# Fitting a nanobody to a nonpolar patch with an acidic edge on DsrE

This site on the bacterial sulfur reduction protein DsrE posed a mixed chemical problem. Its helices and an adjoining loop displayed alanines, leucines, prolines and a phenylalanine alongside several glutamates. A nanobody therefore had to cover nonpolar surface while accommodating negative charges, which are costly to bury without a partner. All structures and outcomes here were computed predictions, not laboratory measurements.

Target sequence: MAKLVFISTHGPDDVERASLPWALATASLASGHEVHMYLQGPAVELLKKEDGAQGLHHEPFPALDELIELFLEAEGHLYGCAPCLQSRGLTQDDLLDGVKIVGGAAMVDQCLTADKVFTYA

Starting nanobody: DVQLQASGGGSVQAGGSLRLSCVASQNFTSGFVKGWYRQVPGSQRERVALIFRKKTKFAGSVEGRFTISRDNAKNSIYLQMNNLKPEDSAVYYCRAFEFAEYWGQGTQVTVSS

Modelled complex:
């Protein structure tokens, strides 16, 4: 078992690029690893309860709402960039259950204790 | 590039059983999510069963009646369907994904009352 951190920056703005970290994170969870997903910029839109990932699907990857569901069912750790959410007027009540809103220092600490960090610009 | 071949469909009376098989062209690695979906004409495909992290998940309508298993030596997954009902009639598709998703061709299951 390894600790893996994924940093993703795309959501509804680029569904293909958004799908890449989620698909790999799901495979990592299926392999039995501990996975942390940190969403920045437009990616934070995927965290919304309503109209977040619904209907976002770029073949050949599974639909984003399915990937996020599997991630949470497998107890993946999900983080939203605090200033990214604030600038979009999103608060905890707008987000999926289990999302942790964090600042940069907390995310850096997660990266420093990870076995591998995957970044997606 | 992974090819999936589903088989085992057929006609059965209500209360009967069928076992579906899905053979992959390559070994399933530990990162694969594997499962079965079904579709009635005019409807969306619905999830029936998945294997994910050695856990299984079933649609509520089939829970307790269906089981899913794998045989890694044969690159196969199976869906055992017991106590079949007419509403289980559909084309059943196997699916696997690790990064990209792959679908088998469907196999028809028909349950008569």
């Amino acid at each position: 078992m390894a600790k893996l951190v994924f940093i993703s920056t795309h959501g509804p703005d680029d569904v293909e690029r958004a799908s890449l970290p989620w698909a790999l994170a799901t495979a990592s969870l299926a392999s039995g690893h501990e996975v942390h997903m940190y969403l920045q910029g437009p990616a934070v839109e995927l965290l919304k309860k309503e109209d977040g990932a619904q209907g976002l699907h770029h073949e050949p990857f599974p639909a984003l709402d399915e990937l996020i569901e599997l991630f949470l069912e497998a107890e993946g750790h999900l983080y939203g960039c605090a200033p990214c959410l604030q600038s979009r007027g999103l608060t905890q009540d707008d987000l999926l259950d289990g999302v942790k809103i964090v600042g940069g220092a907390a995310m850096v600490d997660q990266c420093l204790t990870a076995d591998k960090v995957f970044t997606y610009a | 590039d992974v090819q999936l071949q589903a088989s085992g469909g057929g006609s059965v009376q209500a209360g009967g059983s069928l076992r579906l098989s899905c053979v992959a062209s390559q070994n399933f690695t530990s990162g694969f999510v594997k499962g079965w979906y079904r579709q009635v004409p005019g409807s969306q495909r619905e999830r029936v069963a998945l294997i994910f992290r050695k856990k299984t998940k079933f649609a509520g309508s089939v829970e307790g009646r269906f089981t899913i298993s794998r045989d890694n030596a044969k690159n196969s997954i199976y869906l055992q369907m017991n106590n079949l009902k007419p509403e289980d009639s559909a084309v059943y598709y196997c699916r696997a994904f690790e990064f990209a998703e792959y679908w088998g061709q469907g196999t028809q299951v028909t349950v008569s009352s």

Residues are numbered sequentially along each chain, not by an antibody scheme. At the start, the binder's CDR1 loop met target Ser31, CDR2 lay against target Ala30, Leu70 and Ala74, and CDR3 covered target Ala23, Leu24 and Pro60 to Pro62. Binder Arg47, Lys57 and Arg95 paired with target glutamates. Each variant was built on, and compared with, the best design up to that point, called the parent sequence. All replacements were in the binder.

## Variant 1

Predicted affinity fell with Gly31Val + Phe32Val + Phe97Ile. Val32 gained packing against target Ala27 and Ala30, but position 31 lost its backbone hydrogen bond to target Ser31. In CDR3, Phe97 had covered target Pro62, Leu67 and Leu70, whereas the smaller isoleucine reached only Pro62. Binder Arg47 also lost its salt bridge to target Glu66. The starting design remained the parent sequence.

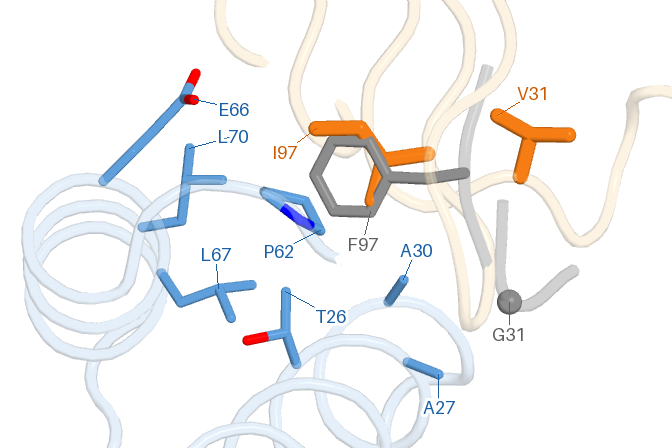
Phe97Ile and Gly31Val near target Ala30, Pro62 and Leu70, with old side chains gray, new ones orange and target residues blue. The close-ups each come from a single predicted structure, whose polar contacts are dashed; only those that persist from model to model count as bonds in the text.

## Variant 2

Leu50Tyr + Glu101Asp was computed to be unfavorable. In CDR2, Leu50 had only grazed target Leu70, while tyrosine packed against it and hydrogen-bonded to target Glu73. In CDR3, Asp101 preserved the contacts with target Pro60 and Pro62. However, binder Phe52, Arg53 and Lys57 each lost an interaction, suggesting that the larger ring unsettled its CDR2 neighbors.

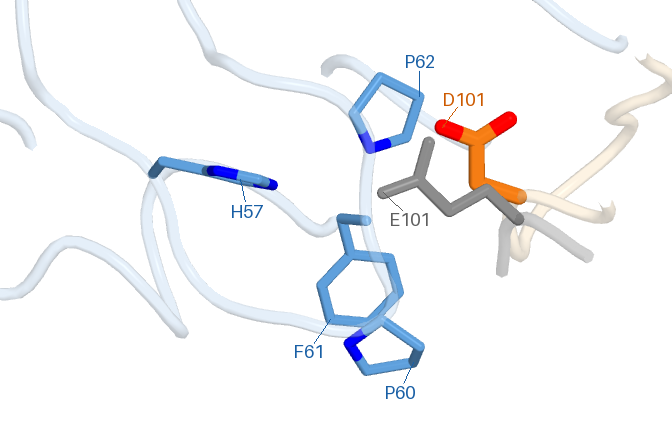
Glu101Asp beside target His57, Pro60, Phe61 and Pro62.

## Variant 3

With Ser30Pro + Arg53Gly + Phe99Ile, predicted affinity rose, and this became the parent sequence. In CDR1, Pro30 exchanged a hydrogen bond to target Ser31 for packing. Gly53 gave up arginine's hydrogen bonds to the target backbone at Leu29 and Ala74. In CDR3, Ile99 kept target Ala23, Leu24 and Phe61 but no longer reached Leu20. These changes were mostly losses, so the contacts did not explain the improvement.

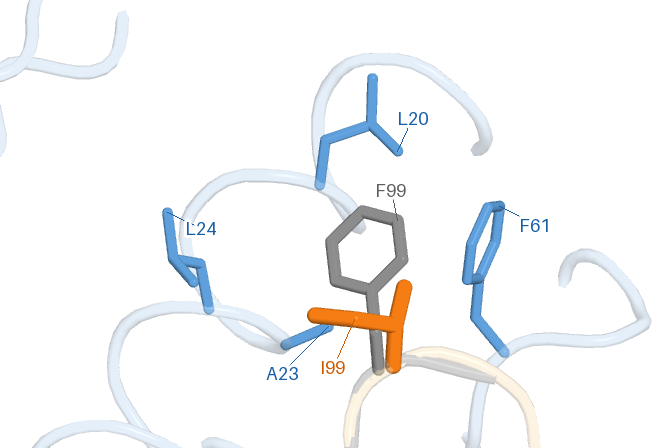
Phe99Ile among target Leu20, Ala23, Leu24 and Phe61.

## Variant 4

Phe52Arg + Lys55Asn decreased predicted affinity sharply. The CDR2 ring of Phe52 had spanned target Thr26, Leu29, Ala30, Leu70 and Ala74. Arginine retained packing only with Ala30 and Ala74, although it bonded to the Leu70 backbone and paired with target Glu73. Asn55 lost lysine's faint contact with target Glu73 and Glu75. The new polar bonds probably could not compensate for the lost nonpolar coverage.

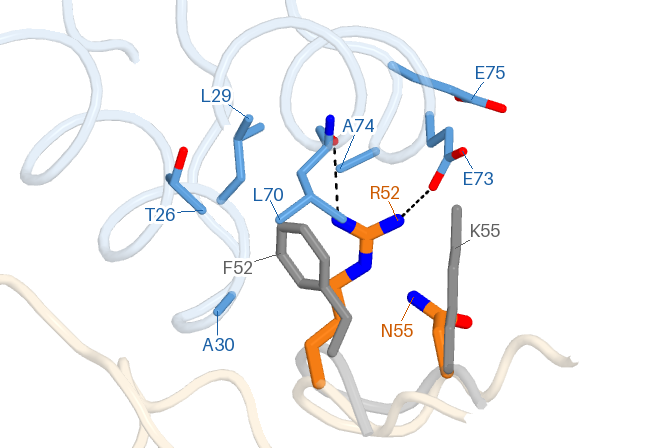
Phe52Arg and Lys55Asn with target Ala30, Leu70, Glu73 and Glu75.

## Variant 5

Predicted affinity increased with Thr56Leu + Lys57Phe, and both replacements were carried forward. In CDR2, Phe57 traded lysine's salt bridge with target Glu73 for packing across Leu70, Glu73 and Ala74. Framework Arg47 took over that salt bridge, and binder Lys55 bonded to the backbone of target Ala74. Position 56 made no lasting contact either way, so the ring seemed the likelier contributor, though it was not tested alone.

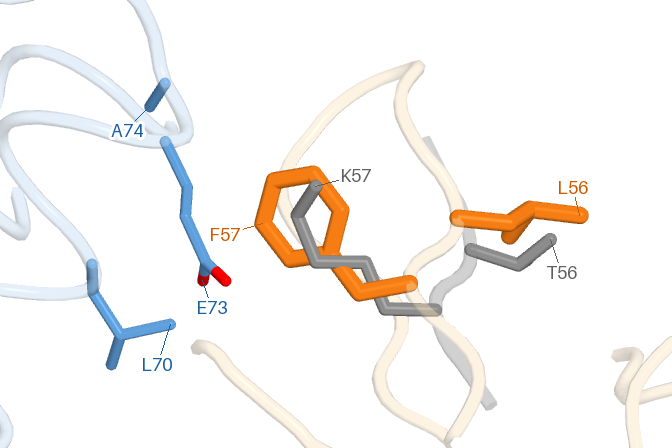
Lys57Phe and Thr56Leu with target Leu70, Glu73 and Ala74.

## Variant 6

Phe97Ile + Glu98Phe + Glu101Asp left predicted affinity essentially unchanged, and the parent sequence was retained. Within CDR3, Phe98 turned a glancing contact with target Ala27 into packing, while Ile97 lost target Leu70. The shorter Asp101 gave up target His57 and Phe61 but kept Pro62 and the backbone hydrogen bond to Pro60. Gains and losses may have balanced.

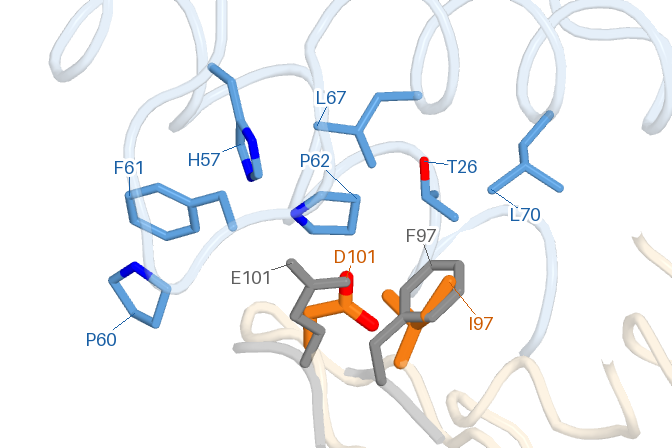
Glu101Asp and Phe97Ile with target His57, Pro60, Pro62 and Leu70.

## Variant 7

Phe57Leu + Arg95Phe + Ile99Asn was computed to be strongly unfavorable. Leu57 only skimmed the target helix that phenylalanine had covered. In CDR3, Phe95 could not replace the salt bridge to target Glu66, which also lost its hydrogen bond from binder Tyr37. Polar Asn99 largely withdrew from target Ala23, Leu24 and Phe61. Any of these losses could have mattered.

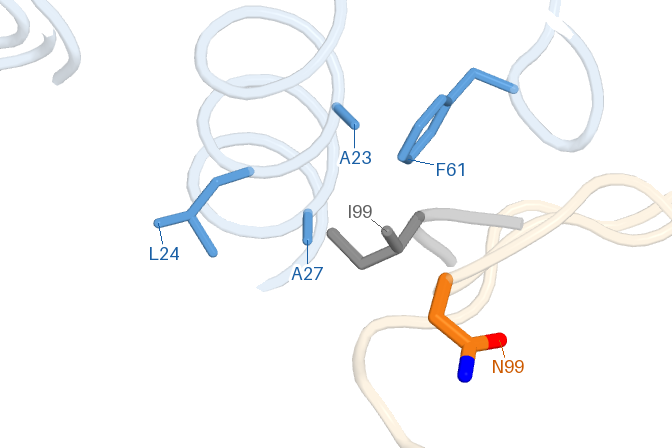
Ile99Asn with target Ala23, Leu24, Ala27 and Phe61.

## Variant 8

For Gly31Glu + Val33Tyr + Phe52His + Ala100Phe, predicted affinity fell steeply. Tyr33 gained packing with target Thr26 and Leu70, Phe100 added target Phe61, and Glu31 made only marginal contact, like the glycine before it. His52, however, engaged only target Ala30, by packing and a backbone hydrogen bond. Rings added elsewhere apparently did not make up for the broad reach of Phe52.

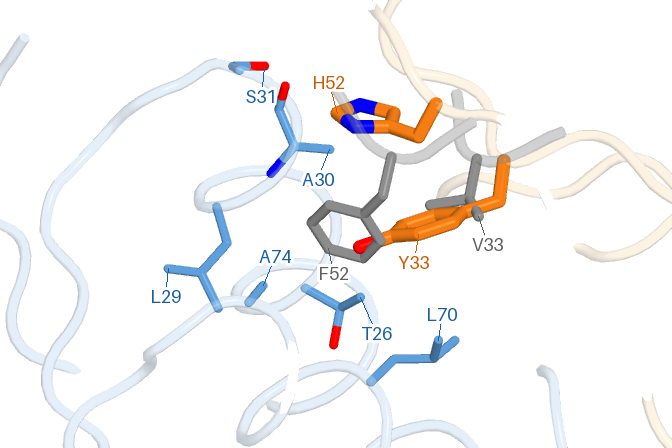
Phe52His and Val33Tyr with target Thr26, Leu29, Ala30 and Leu70.

## Variant 9

Gly31Met + Phe57Met brought a large decrease in predicted affinity. Gly31 had brushed target Ala27, Ala30 and Ser31, but methionine found no stable contact. Met57 lay only loosely against target Leu70 and Glu73, and binder Lys55 lost a salt bridge with target Glu75. A flexible chain may have been a poor substitute for the flat ring, though position 31 could also have been responsible.

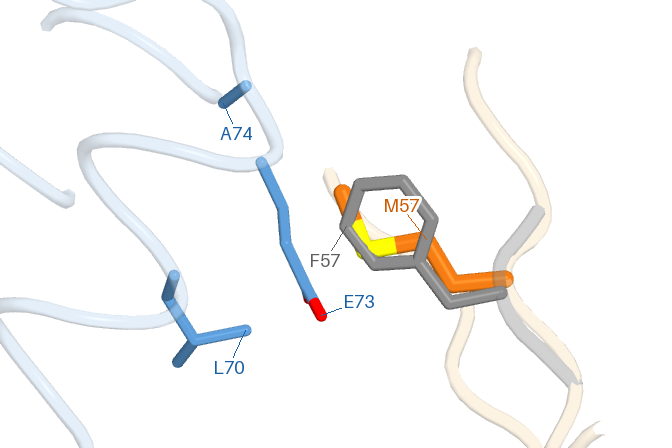
Phe57Met beside target Leu70, Glu73 and Ala74.

## Variant 10

With Pro30Leu + Gly31Tyr + Lys55Asn + Phe97Trp, predicted affinity fell markedly. Both enlarged CDR1 residues lost their light contacts around target Ala30 and Ser31. Asn55 kept neither the hydrogen bond to target Ala74 nor the salt bridge to Glu75. Trp97 covered target Pro62 and Leu70 just as phenylalanine had, so its extra size brought no new partner.

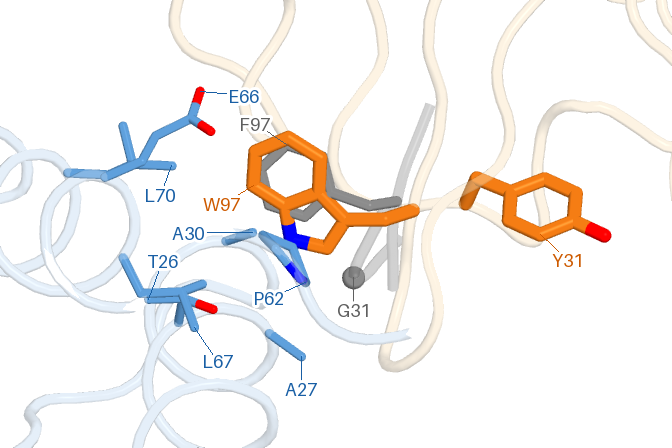
Phe97Trp and Gly31Tyr with target Ala27, Ala30, Pro62 and Leu70.

## Variant 11

Lys34Leu + Lys54Glu + Phe97Ile + Glu101Asp was computed to be favorable and became the parent sequence. As in variant 6, Ile97 and Asp101 held target Pro62 and Pro60 between them while shedding other contacts. Binder Pro30 regained packing with target Ser31. Positions 34 in CDR1 and 54 in CDR2 had no persistent target contact before or after. The contacts did not account for the gain, although comparison with variant 6 hinted at an indirect effect of replacing the lysines, perhaps on loop shape or charge.

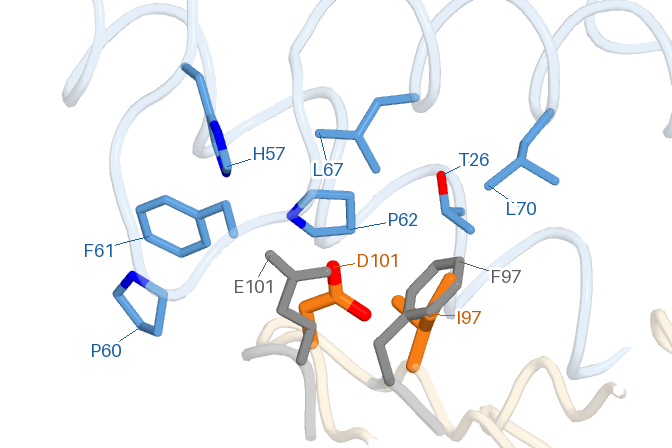
Glu101Asp and Phe97Ile near target Pro60, Phe61, Pro62 and Leu70.

## Variant 12

Gly53Phe + Ala100Val decreased predicted affinity. Gly53 had scarcely met target Ala30, whereas phenylalanine lay against Ala30, Ser31 and Gly32. Val100 added target Phe61 to alanine's contact with Pro60. Binder Pro30 lost its packing with target Ser31, but contacts grew overall and did not readily explain the result.

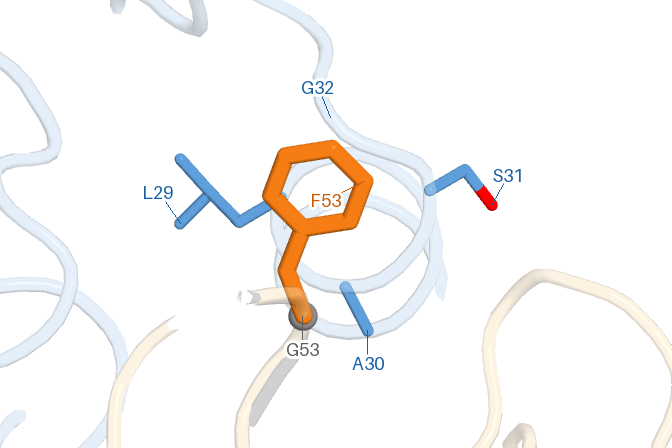
Gly53Phe beside target Leu29, Ala30, Ser31 and Gly32.

## Variant 13

With Gly53Phe + Ile99Val, predicted affinity fell. Phe53 made the same contacts as in variant 12, and the shorter Val99 kept target Ala23 and Phe61 but lost Leu24. Since both variants shared Phe53, glycine's small size or backbone freedom may have suited CDR2 better than added packing did.

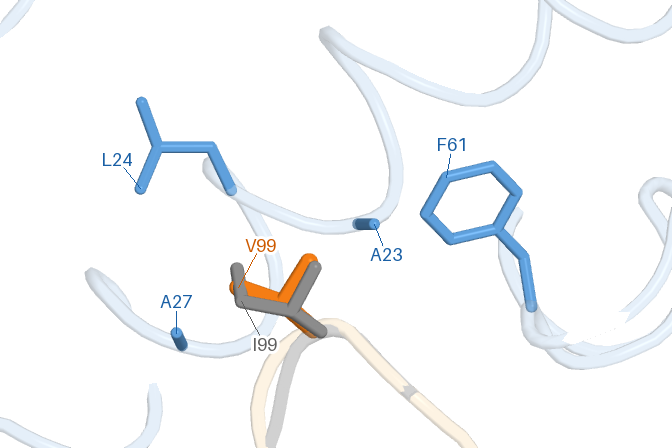
Ile99Val among target Ala23, Leu24, Ala27 and Phe61.

## Variant 14

Pro30Asn + Gly31Ser + Gly53Pro was computed to be highly unfavorable. Asn30 loosened the packing against target Ser31, and position 31 exchanged its backbone hydrogen bond to that residue for contact with target Ala27. Pro53 settled against target Ala30, while neighboring binder Phe52 lost target Thr26. Replacing both glycines plausibly restricted the shapes the loops could adopt.

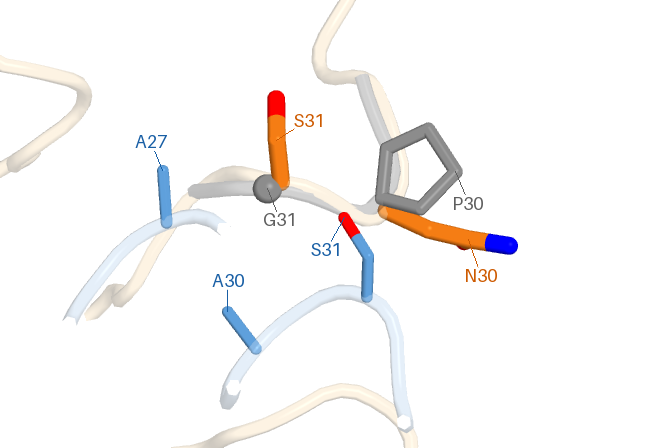
Gly31Ser and Pro30Asn beside target Ala27, Ala30 and Ser31.

## Variant 15

After Gly31Arg + Gly53Asp + Arg95Tyr, predicted affinity decreased greatly. The complex could not be modelled reliably, so no new contacts could be assigned. In the parent sequence, the glycines had sat beside target Ser31 and Ala30, and Arg95 had paired with target Glu66. Crowding that helix with charged groups and removing the salt bridge were both possible causes.

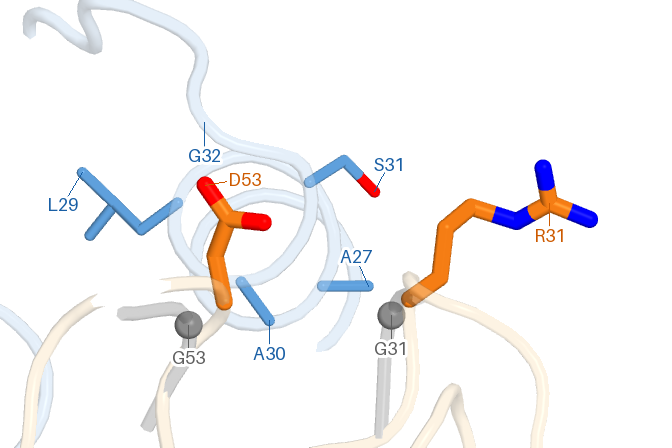
Gly31Arg and Gly53Asp with target Ala27, Ala30, Ser31 and Gly32.

## Variant 16

Gly31Ala + Phe52Thr + Asp101Trp produced a steep fall in predicted affinity, and the binder's placement was too uncertain to interpret. The original residues had supplied backbone hydrogen bonds to target Ser31 and Pro60, along with the ring reaching from target Thr26 to Ala74. Small, polar threonine seemed unlikely to cover that surface, but its effect could not be separated from the others.

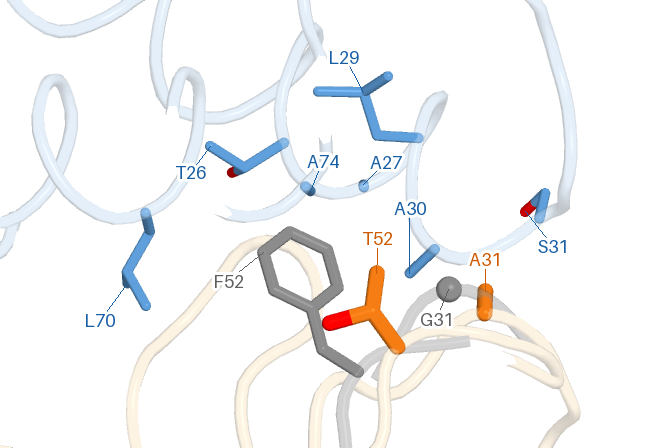
Phe52Thr and Gly31Ala with target Thr26, Ala30, Ser31 and Leu70.

## Variant 17

Phe57Thr + Ile97Glu was computed to be very unfavorable. Thr57 lost the ring's contact with target Glu73, and binder Lys55 again parted from target Glu75. Glu97 still lay against target Pro62, but it brought a negative charge to nonpolar surface on an already acidic site, which probably added to the cost.

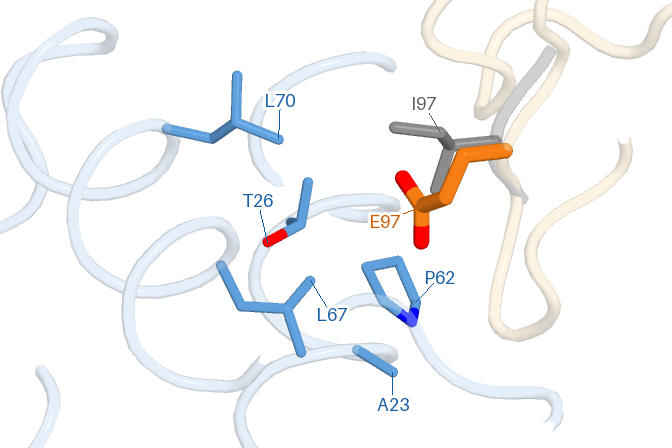
Ile97Glu with target Ala23, Pro62, Leu67 and Leu70.

## Variant 18

With Phe28Leu + Phe52Met + Glu98Phe + Ile99Leu, predicted affinity held about level, and the parent sequence stayed. Met52 retained target Ala30, Leu70 and Ala74 while losing Thr26 and Leu29. Leu99 kept target Ala23 and Leu24 without Phe61, Phe98 gained packing with target Ala27, and position 28 in CDR1 remained out of contact. Keeping positions 52 and 99 nonpolar appeared tolerable, though Phe98 may have offset some loss.

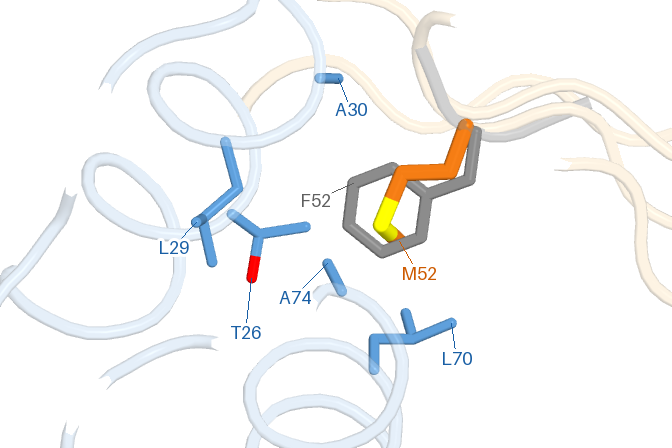
Phe52Met among target Thr26, Leu29, Ala30, Leu70 and Ala74.

## The resulting design

Variant 11 was the best overall, with a predicted affinity far above that of the start and a confidently modelled interface. It carried Ser30Pro + Lys34Leu + Arg53Gly + Lys54Glu + Thr56Leu + Lys57Phe + Phe97Ile + Phe99Ile + Glu101Asp.

Final sequence: DVQLQASGGGSVQAGGSLRLSCVASQNFTPGFVLGWYRQVPGSQRERVALIFGEKLFFAGSVEGRFTISRDNAKNSIYLQMNNLKPEDSAVYYCRAIEIADYWGQGTQVTVSS

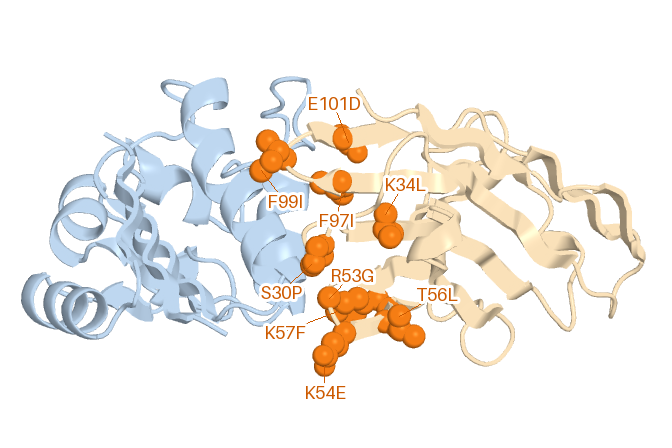
The final complex, with the target pale blue, the binder pale orange and side chains that differ from the start as orange spheres.

## What the predictions favored

The predictions favored nonpolar coverage of the target helices, although no replacement was tested alone. Binder position 52 suited phenylalanine, with methionine tolerated, and position 57 did best with phenylalanine. Isoleucine or leucine at binder position 99 covered target Ala23 and Leu24, while Ile97, Ala100 and the backbone of Asp101 held the target's Pro60 to Pro62 loop. Along the acidic edge, the preferred design paired binder Arg95, Arg47 and Lys55 with target Glu66, Glu73 and Glu75, respectively.

Near target Ala30 and Ser31, the predictions favored binder Pro30 with glycines at 31 and 53, and every variant that replaced either glycine fared worse. They also disfavored variants with polar side chains at binder positions 52, 97 or 99, leucine, methionine or threonine at 57, or no positive charge at 55 or 95. Extra bulk often added contacts without raising predicted affinity.